Biochemist: Our target is a bacterial DUF5615 domain-containing protein, and the binder is a nanobody. Both are numbered straight along the chains shown here, not by an antibody scheme.
Target sequence: MRLLFDQNLPPRLVTTLVTMYPGSVHVSMVGFDRAADRLVSDYACDHGYIVVTKDADFTELALASGSGLKVVWLRLGNCTTSKIEMVLRDCREAISRLGEDPDARVLSLE
Starting nanobody: QVQLQESGGGLVQPGGSLRLSCAASGFDSENGVGGWFRQAPGKEREFVAASVFLVGITNYADSVKGRFTISTDNAKNTVYLQMNSLNSGDTAVYYCAAGDLDDGFGDKESYYAYWGQGTQVTVSS

Here is the predicted structure of the unmutated complex.
Amino acid sequence: MRLLFDQNLPPRLVTTLVTMYPGSVHVSMVGFDRAADRLVSDYACDHGYIVVTKDADFTELALASGSGLKVVWLRLGNCTTSKIEMVLRDCREAISRLGEDPDARVLSLE
Amino acid sequence: QVQLQESGGGLVQPGGSLRLSCAASGFDSENGVGGWFRQAPGKEREFVAASVFLVGITNYADSVKGRFTISTDNAKNTVYLQMNSLNSGDTAVYYCAAGDLDDGFGDKESYYAYWGQGTQVTVSS
């Protein structure tokens, strides 16, 4: 299970979650820290990442016809890195099901 | 107190190799970035390479790609720079740098809170 953390999430999630989500990256680590959402989406699909974001715009891309994009949408508001980390740990099974189900596109977490 | 200490610099012939080491005592490498910069006489200090300690994601300046390899030993809090196929353009003082991943990853000096004193690398023709 490999995650791609969008620009608005702390890059340290890559290292703090390494045992549960090995091979995950932040957009800044692959040169997309200022890229348009569509380019990030294409990269995620091409490389088998699930995008993790606080931004509803990625959910629109994931629900678009013909999209292979999968998104974890964090509806946590103004929260700490520790809160984000806890949610992603607690919901690993749900995130795994998102990744495995060919018809599932968006998982909202709060 | 964080202290960075470089070693391994010296004089080498063109085409030769050197390995630089940087011990980062007191540095918390769990969310850390280690990097190398260099400064040739009369030039601005420039980025060479960076690595995320725990996961080993790397970034290289174009001028060193394929010749230099950055690596880390997380147990020793140490970052390395293996330099191969050296040429006269590589002559510089090499500085180790360290910072927090959340402050940035890559080629900007402002990403790194801690700096070593530098080690001289001289490639003689």
């Amino acid at each position: 299970m490999r995650l791609l953390f969008d620009q608005n999430l702390p890059p340290r999630l890559v290292t703090t979650l390494v045992t549960m989500y090995p091979g995950s990256v932040h957009v800044s680590m692959v040169g997309f820290d200022r890229a348009a959402d569509r380019l990030v989406s294409d990269y995620a699909c091409d490389h088998g990442y699930i995008v993790v974001t606080k931004d509803a715009d990625f959910t629109e891309l994931a629900l678009a016809s013909g999209s292979g994009l999968k998104v974890v949408w964090l509806r946590l508001g103004n929260c700490t890195t520790s809160k984000i980390e806890m949610v992603l740990r607690d919901c690993r099974e749900a995130i795994s099901r998102l990744g495995e189900d060919p018809d599932a596109r968006v998982l909202s977490l709060e | 107190q964080v202290q960075l200490q470089e070693s391994g610099g010296g004089l080498v012939q063109p085409g030769g190799s050197l390995r630089l080491s940087c011990a980062a005592s007191g540095f918390d490498s769990e969310n850390g970035v280690g990097g190398w910069f260099r400064q040739a006489p009369g030039k601005e200090r420039e980025f060479v390479a960076a690595s995320v300690f725990l996961v080993g994601i790397t970034n290289y300046a174009d001028s060193v790609k394929g010749r230099f390899t950055i690596s880390t030993d997380n147990a020793k809090n140490t970052v390395y720079l293996q330099m191969n196929s050296l040429n006269s353009g590589d002559t510089a003082v090499y500085y180790c740098a360290a910072g927090d991943l959340d402050d940035g990853f890559g080629d900007k000096e402002s990403y790194y809170a801690y700096w070593g004193q530098g080690t001289q690398v001289t490639v003689s023709s």
How does the starting design sit?

Structural biologist: It covers a patch of the target made of the stretch from Pro10 to Val18 plus Ser24, Val25, Ser28 and Met29, mostly helical. In CDR1, binder Asn31 packs against target Arg12 and hydrogen-bonds to Thr15. In CDR2, Leu54 rests on Thr15, Val55 on Val14, Thr15 and Val18, and Ile57 on Met29. In CDR3, Asp100 and Asp102 both form salt bridges with Arg12, while Leu101 touches Pro11 and Met29, and Phe105 touches Met29. All of this is computed: neither the structures nor the direction of any binding change has been confirmed by measurement.

Biochemist: Take Asp102 to Thr in CDR3. Asp102 pairs its charge with target Arg12, packs on it and hydrogen-bonds to its backbone. True or false: this variant is predicted to outperform the best design so far, which is still the start?

Structural biologist: False. It is predicted to bind far worse, so the start stays. The model finds no reliable placement for Thr102. Threonine is polar but uncharged, so the likely loss is the charge pairing with Arg12.

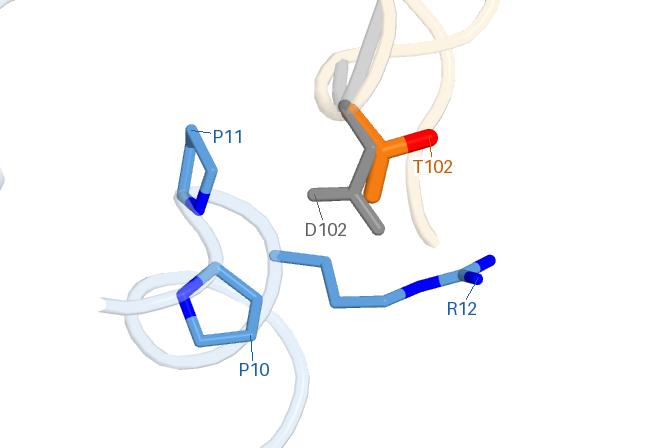
Close-up of Asp102 to Thr laid onto the earlier design's pose, with the old side chain gray, the new one orange and target Pro10, Pro11 and Arg12 blue. These views use one predicted model apiece and draw its polar contacts as dashes; the text follows the consensus of the predictions, so the two can differ.

Biochemist: Next round, Asp107 to Tyr, also in CDR3. Asp107 has no steady contact with the target. Is the variant a poorer predicted binder than the best design so far?

Structural biologist: Yes, a poorer one, and the start is kept. Tyr107 has no dependable modelled position, and since Asp107 wasn't touching the target, the contacts don't explain the drop.

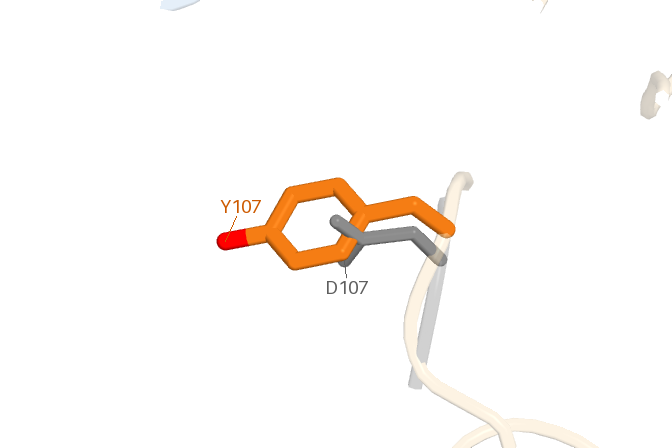
Close-up of Asp107 to Tyr, with no target residue close enough to be drawn.

Biochemist: Now a pair in CDR2: Leu54 to Phe and Ile57 to Val. Leu54 sits on target Thr15, Ile57 on Met29. Is the pair predicted to strengthen or weaken binding?

Structural biologist: To weaken it, by a large margin, so neither mutation is carried forward. The new contacts can't be read with confidence. Both replacements are still hydrophobic, so a change of size may be the trouble, but the round can't say at which position.

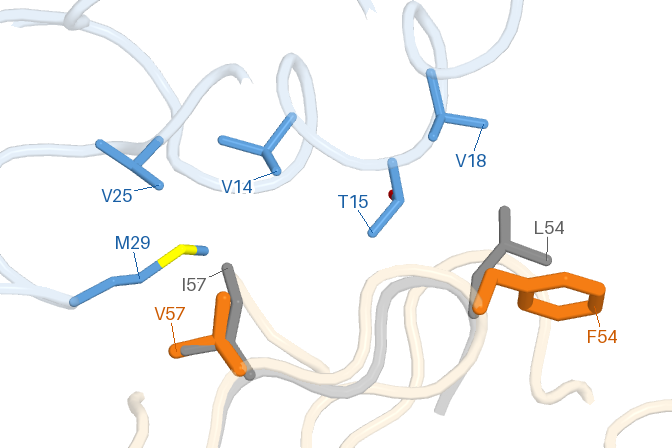
Close-up of Leu54 to Phe and Ile57 to Val, with target Val14, Thr15, Val18, Val25 and Met29.

Biochemist: Suppose Ile57 to Phe and Leu101 to Arg were introduced together. Ile57 packs on target Met29, and Leu101 on Pro11 and Met29. What would happen to binding?

Structural biologist: It would probably weaken greatly, according to the predictions, and the start remains the best design so far. The variant's pose is too uncertain to show new contacts. One plausible factor is that Arg101 puts a positive charge near target Arg12, but the larger Phe57 came along with it, so the blame can't be divided.

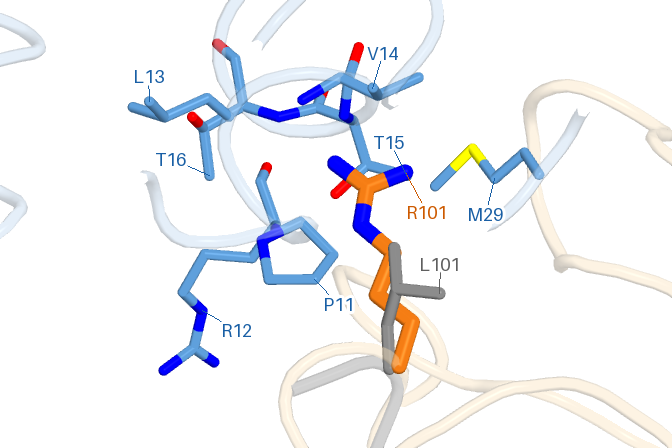
Close-up of Leu101 to Arg laid onto the earlier design's pose, with target Pro11, Arg12, Leu13, Val14, Thr15, Thr16 and Met29.

Biochemist: Another pair: Leu54 to Ile in CDR2 and Phe105 to Trp in CDR3. Leu54 touches target Thr15 and Phe105 touches Met29. Is predicted binding better afterwards, or not?

Structural biologist: Not. It's far worse, and the start stands. Neither new side chain is placed with any certainty. Ile54 has a different shape and Trp105 more bulk, so a poorer fit is a fair guess, though which one matters is open.

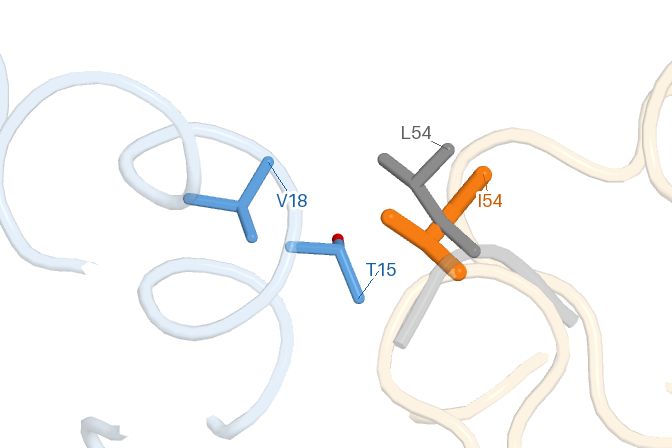
Close-up of Leu54 to Ile, with target Thr15 and Val18.

Biochemist: Then Asp28 to Asn in CDR1 with Leu101 to Val in CDR3. Asp28 has no steady target contact; Leu101 packs on target Pro11 and Met29. True or false: the double mutant is predicted to outperform the best design so far?

Structural biologist: True, it is predicted to bind better, and both mutations are carried forward. Asn28 still makes no steady contact. Val101 keeps Pro11 and now packs on Arg12, though its contact with Met29 is no longer listed. A smaller hydrophobic side chain may suit that spot, but the pair was only tried together, so neither mutation can claim the gain.

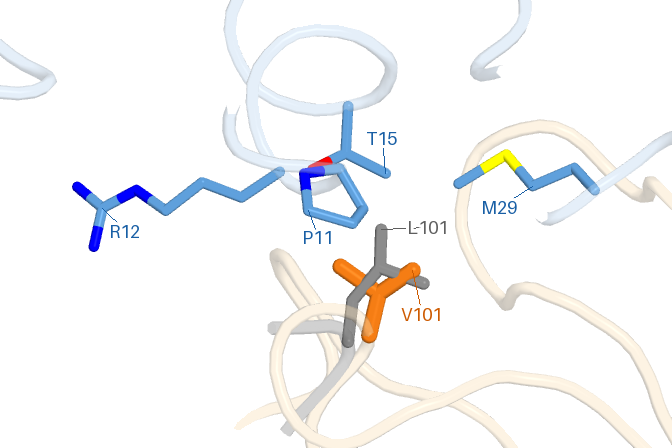
Close-up of Leu101 to Val, with target Pro11, Arg12, Thr15 and Met29.

Biochemist: On that new background, Val52 to Leu in CDR2 and Asp102 to Tyr. Val52 only grazes target Thr15 and Met29, while Asp102 packs on Arg12 and hydrogen-bonds to its backbone. Is this a poorer predicted binder than the best design so far?

Structural biologist: Yes, much poorer, so the best design so far is unchanged. The model offers no trustworthy pose. Tyr102 lacks the negative charge that suits Arg12, which is a likely factor, but what Leu52 adds is unknown.

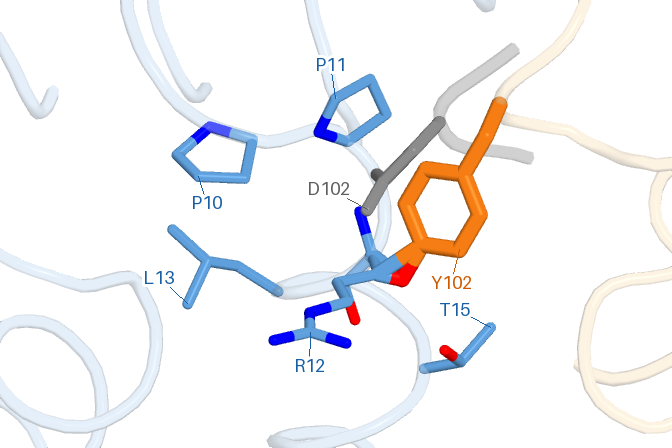
Close-up of Asp102 to Tyr, with target Pro10, Pro11, Arg12, Leu13 and Thr15.

Biochemist: Leu54 to Met and Phe105 to Tyr come next. Here Leu54 makes only slight contact with target Thr15, and Phe105 packs on Met29. Is the pair predicted to strengthen or weaken binding?

Structural biologist: To weaken it severely, and it is dropped. Where the new side chains settle is unclear. Tyr105 adds a polar hydroxyl beside greasy Met29, which might hurt, but Met54 could equally be responsible.

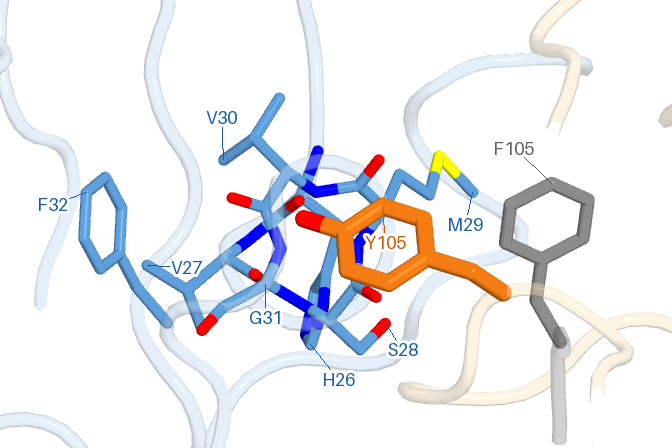
Close-up of Phe105 to Tyr laid onto the earlier design's pose, with target His26, Val27, Ser28, Met29, Val30, Gly31 and Phe32.

Biochemist: Suppose Asp102 were changed to Ser, on its own. Asp102 still packs on target Arg12 and hydrogen-bonds to its backbone. What would happen to binding?

Structural biologist: It would probably weaken a great deal, as predicted, so Asp102 stays. No contacts can be assigned to Ser102. Serine is small and polar but has no charge to offer Arg12, the same shortfall as threonine.

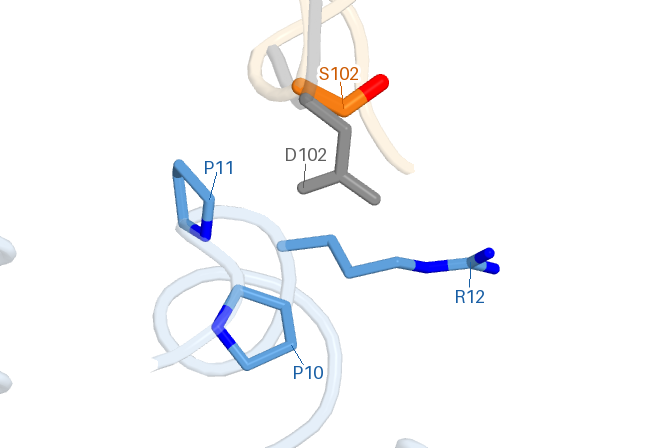
Close-up of Asp102 to Ser, with target Pro10, Pro11 and Arg12.

Biochemist: What about its neighbour, Asp100 to Gln? In the best design so far, Asp100 has no steady target contact, although it paired with Arg12 in the start. Is predicted binding better after the mutation, or not?

Structural biologist: Not better; about the same, so Asp100 is kept. Gln100 makes no steady contact either, which fits a position that contributes little in this model.

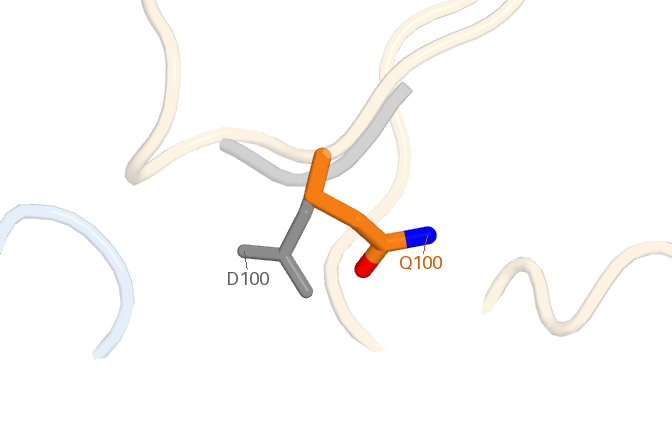
Close-up of Asp100 to Gln, with no target residue close enough to be drawn.

Biochemist: Back to CDR1 for Asn31 to His. Asn31 packs on target Arg12 and hydrogen-bonds to Thr15. True or false: the variant is predicted to outperform the best design so far?

Structural biologist: True, it is predicted to bind better, and His31 is carried forward. It keeps the Arg12 packing and the Thr15 hydrogen bond, and adds packing on Thr15 and Thr16. Ile57 also gains a contact with target Val25. Histidine probably helps by being larger than asparagine while staying polar, and this time a single mutation earns the credit.

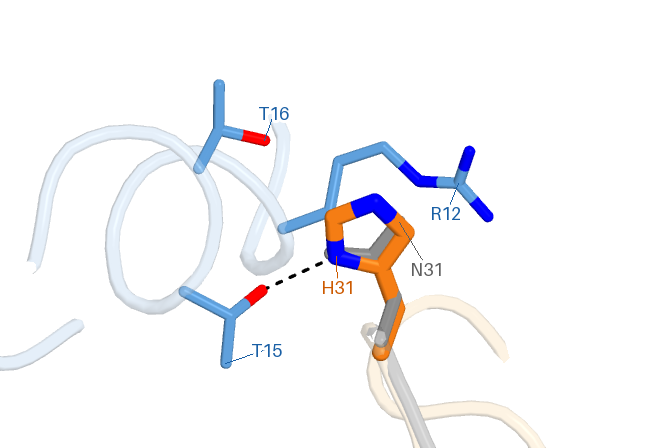
Close-up of Asn31 to His, with target Arg12, Thr15 and Thr16.

Biochemist: Now His31 to Trp with Phe105 to Val. His31 packs on target Arg12, Thr15 and Thr16 and hydrogen-bonds to Thr15; Phe105 packs on Met29. Is the double mutant a poorer predicted binder than the best design so far?

Structural biologist: Yes, far poorer, and His31 and Phe105 both stay. Trp31 still packs on Arg12 and Thr16 but loses both its packing and its hydrogen bond at Thr15. Val105 merely brushes Ser28 and Met29, perhaps because it is so much smaller. The two losses can't be weighed separately.

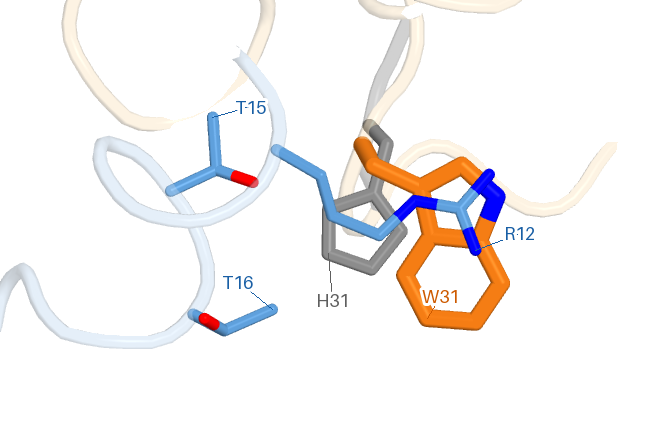
Close-up of His31 to Trp, with target Arg12, Thr15 and Thr16.

Biochemist: Next, His31 back to Asn, plus Phe53 to Thr in CDR2. His31 has the contacts you just listed, and Phe53 lightly touches target Thr15. Is this predicted to strengthen or weaken binding?

Structural biologist: To weaken it, so the best design so far holds. Asn31 keeps the Thr15 hydrogen bond but no longer packs on Arg12, Thr15 or Thr16, and Thr53 has no steady contact. The smaller Asn31 likely accounts for some of the loss, in line with the earlier gain from histidine; the share due to Thr53 is unknown.

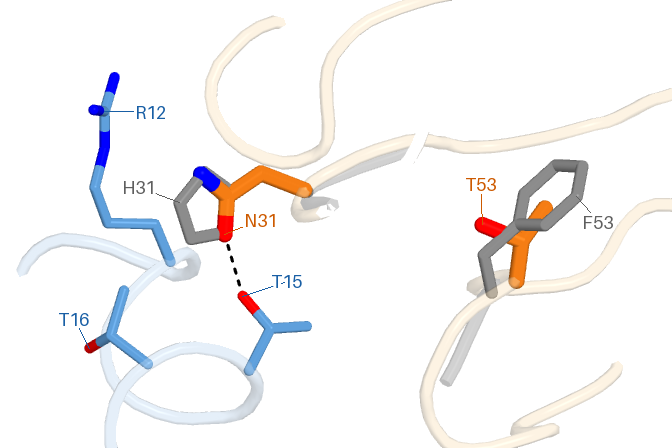
Close-up of His31 to Asn and Phe53 to Thr, with target Arg12, Thr15 and Thr16.

Biochemist: Suppose Asp102 to Tyr were introduced alone, with His31 in place. Asp102 again has its salt bridge, packing and backbone hydrogen bond at target Arg12. What would happen to binding?

Structural biologist: A large loss is predicted, and Asp102 remains. Tyr102 can't be placed confidently. With no second mutation to share the blame, the missing negative charge is again the simplest explanation, though tyrosine's bulk may add to it.

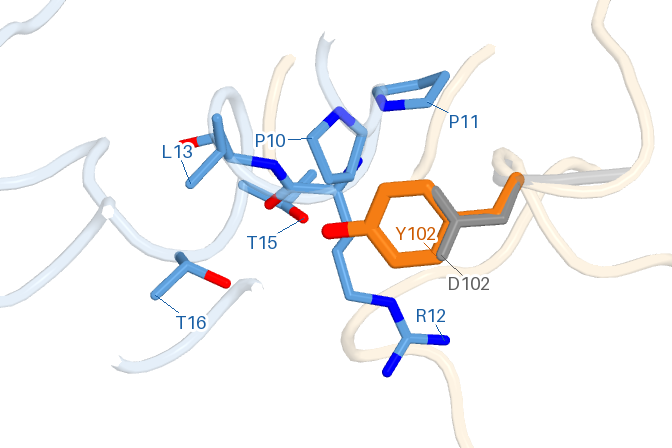
Close-up of Asp102 to Tyr laid onto the earlier design's pose, with target Pro10, Pro11, Arg12, Leu13, Thr15 and Thr16.

Biochemist: And Ile57 to Arg? Ile57 now packs on target Val25 and Met29. Is predicted binding better after it, or not?

Structural biologist: Not. It's far worse, and Ile57 is kept. The variant has no clear pose, but a charged side chain is a poor match for hydrophobic Val25 and Met29.

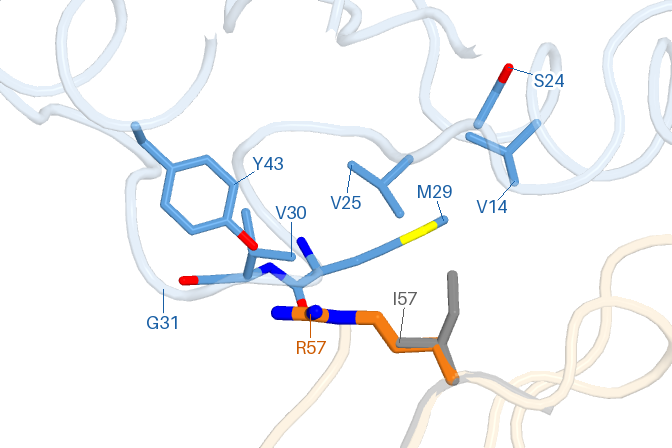
Close-up of Ile57 to Arg laid onto the earlier design's pose, with target Val14, Ser24, Val25, Met29, Val30, Gly31 and Tyr43.

Biochemist: Then His31 to Leu with Phe105 to Leu. His31 packs on target Arg12, Thr15 and Thr16 with a hydrogen bond to Thr15, and Phe105 packs on Met29. True or false: the pair is predicted to outperform the best design so far?

Structural biologist: False; it is predicted to fall far short, and neither mutation is kept. Leu31 holds only the Arg12 packing, and as a nonpolar residue it can't replace the side-chain polarity of histidine. Leu105 still packs on Met29, yet Val101 loses Pro11 and Met29. The pair doesn't show which change does the harm.

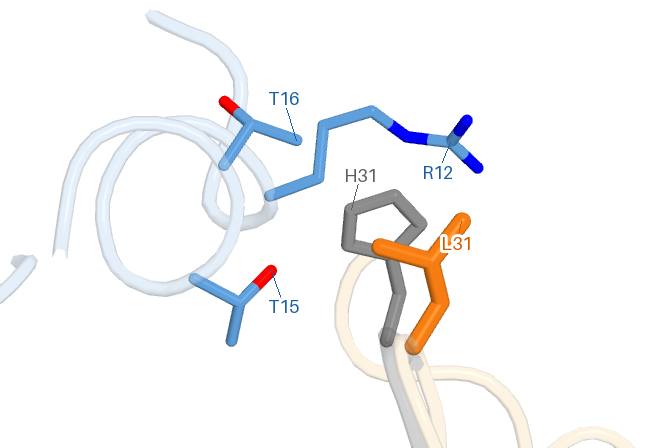
Close-up of His31 to Leu, with target Arg12, Thr15 and Thr16.

Biochemist: So which design comes out on top?

Structural biologist: The start with Asp28 to Asn, Leu101 to Val and Asn31 to His. It is predicted to bind far better than the start, with moderate confidence in the modelled interface.
Best design overall: QVQLQESGGGLVQPGGSLRLSCAASGFNSEHGVGGWFRQAPGKEREFVAASVFLVGITNYADSVKGRFTISTDNAKNTVYLQMNSLNSGDTAVYYCAAGDVDDGFGDKESYYAYWGQGTQVTVSS

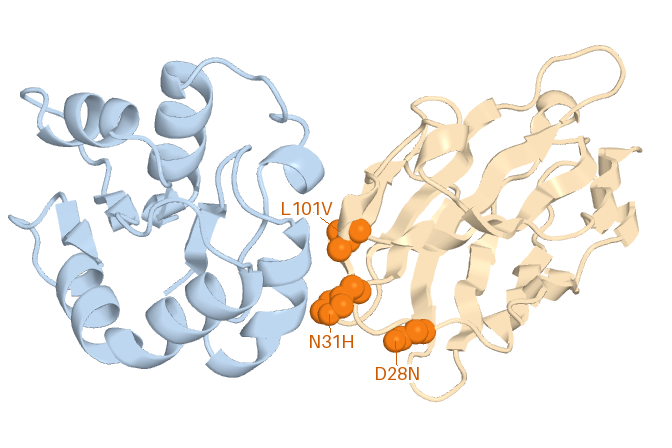
The whole complex, with the target pale blue, the binder pale orange and the side chains that differ from the start shown as orange spheres.

Biochemist: What, then, does this target want from a binder?

Structural biologist: Above all, the predictions favor a negative charge facing target Arg12. Asp102 supplies it, and threonine, serine and tyrosine each cost a great deal there when tried alone. Asp100 pairs with Arg12 in the final model too, but glutamine was predicted to do about as well at that position, so it looks more tolerant.

At position 31, they favor a mid-sized polar side chain that packs on Arg12, Thr15 and Thr16 and hydrogen-bonds to Thr15. Histidine beats asparagine there; tryptophan and leucine lost that hydrogen bond in designs that fared badly, though each came with a change at Phe105.

Around target Val25 and Met29, the advice is to stay hydrophobic. Keep Ile57 and avoid arginine there; valine and phenylalanine also did poorly, but only in pairs. Valine at 101, touching Pro11, Arg12 and Met29, belongs to a winning pair, so its own share is unproven. Leu54 and Phe105 are best left alone: every design that changed either was predicted far worse, though always alongside another mutation. Val55, packed on Val14, Thr15 and Val18, was never varied, so keeping it is just the cautious choice. And Asp107 is a reminder that a residue without steady target contact can still matter: tyrosine there was predicted to hurt.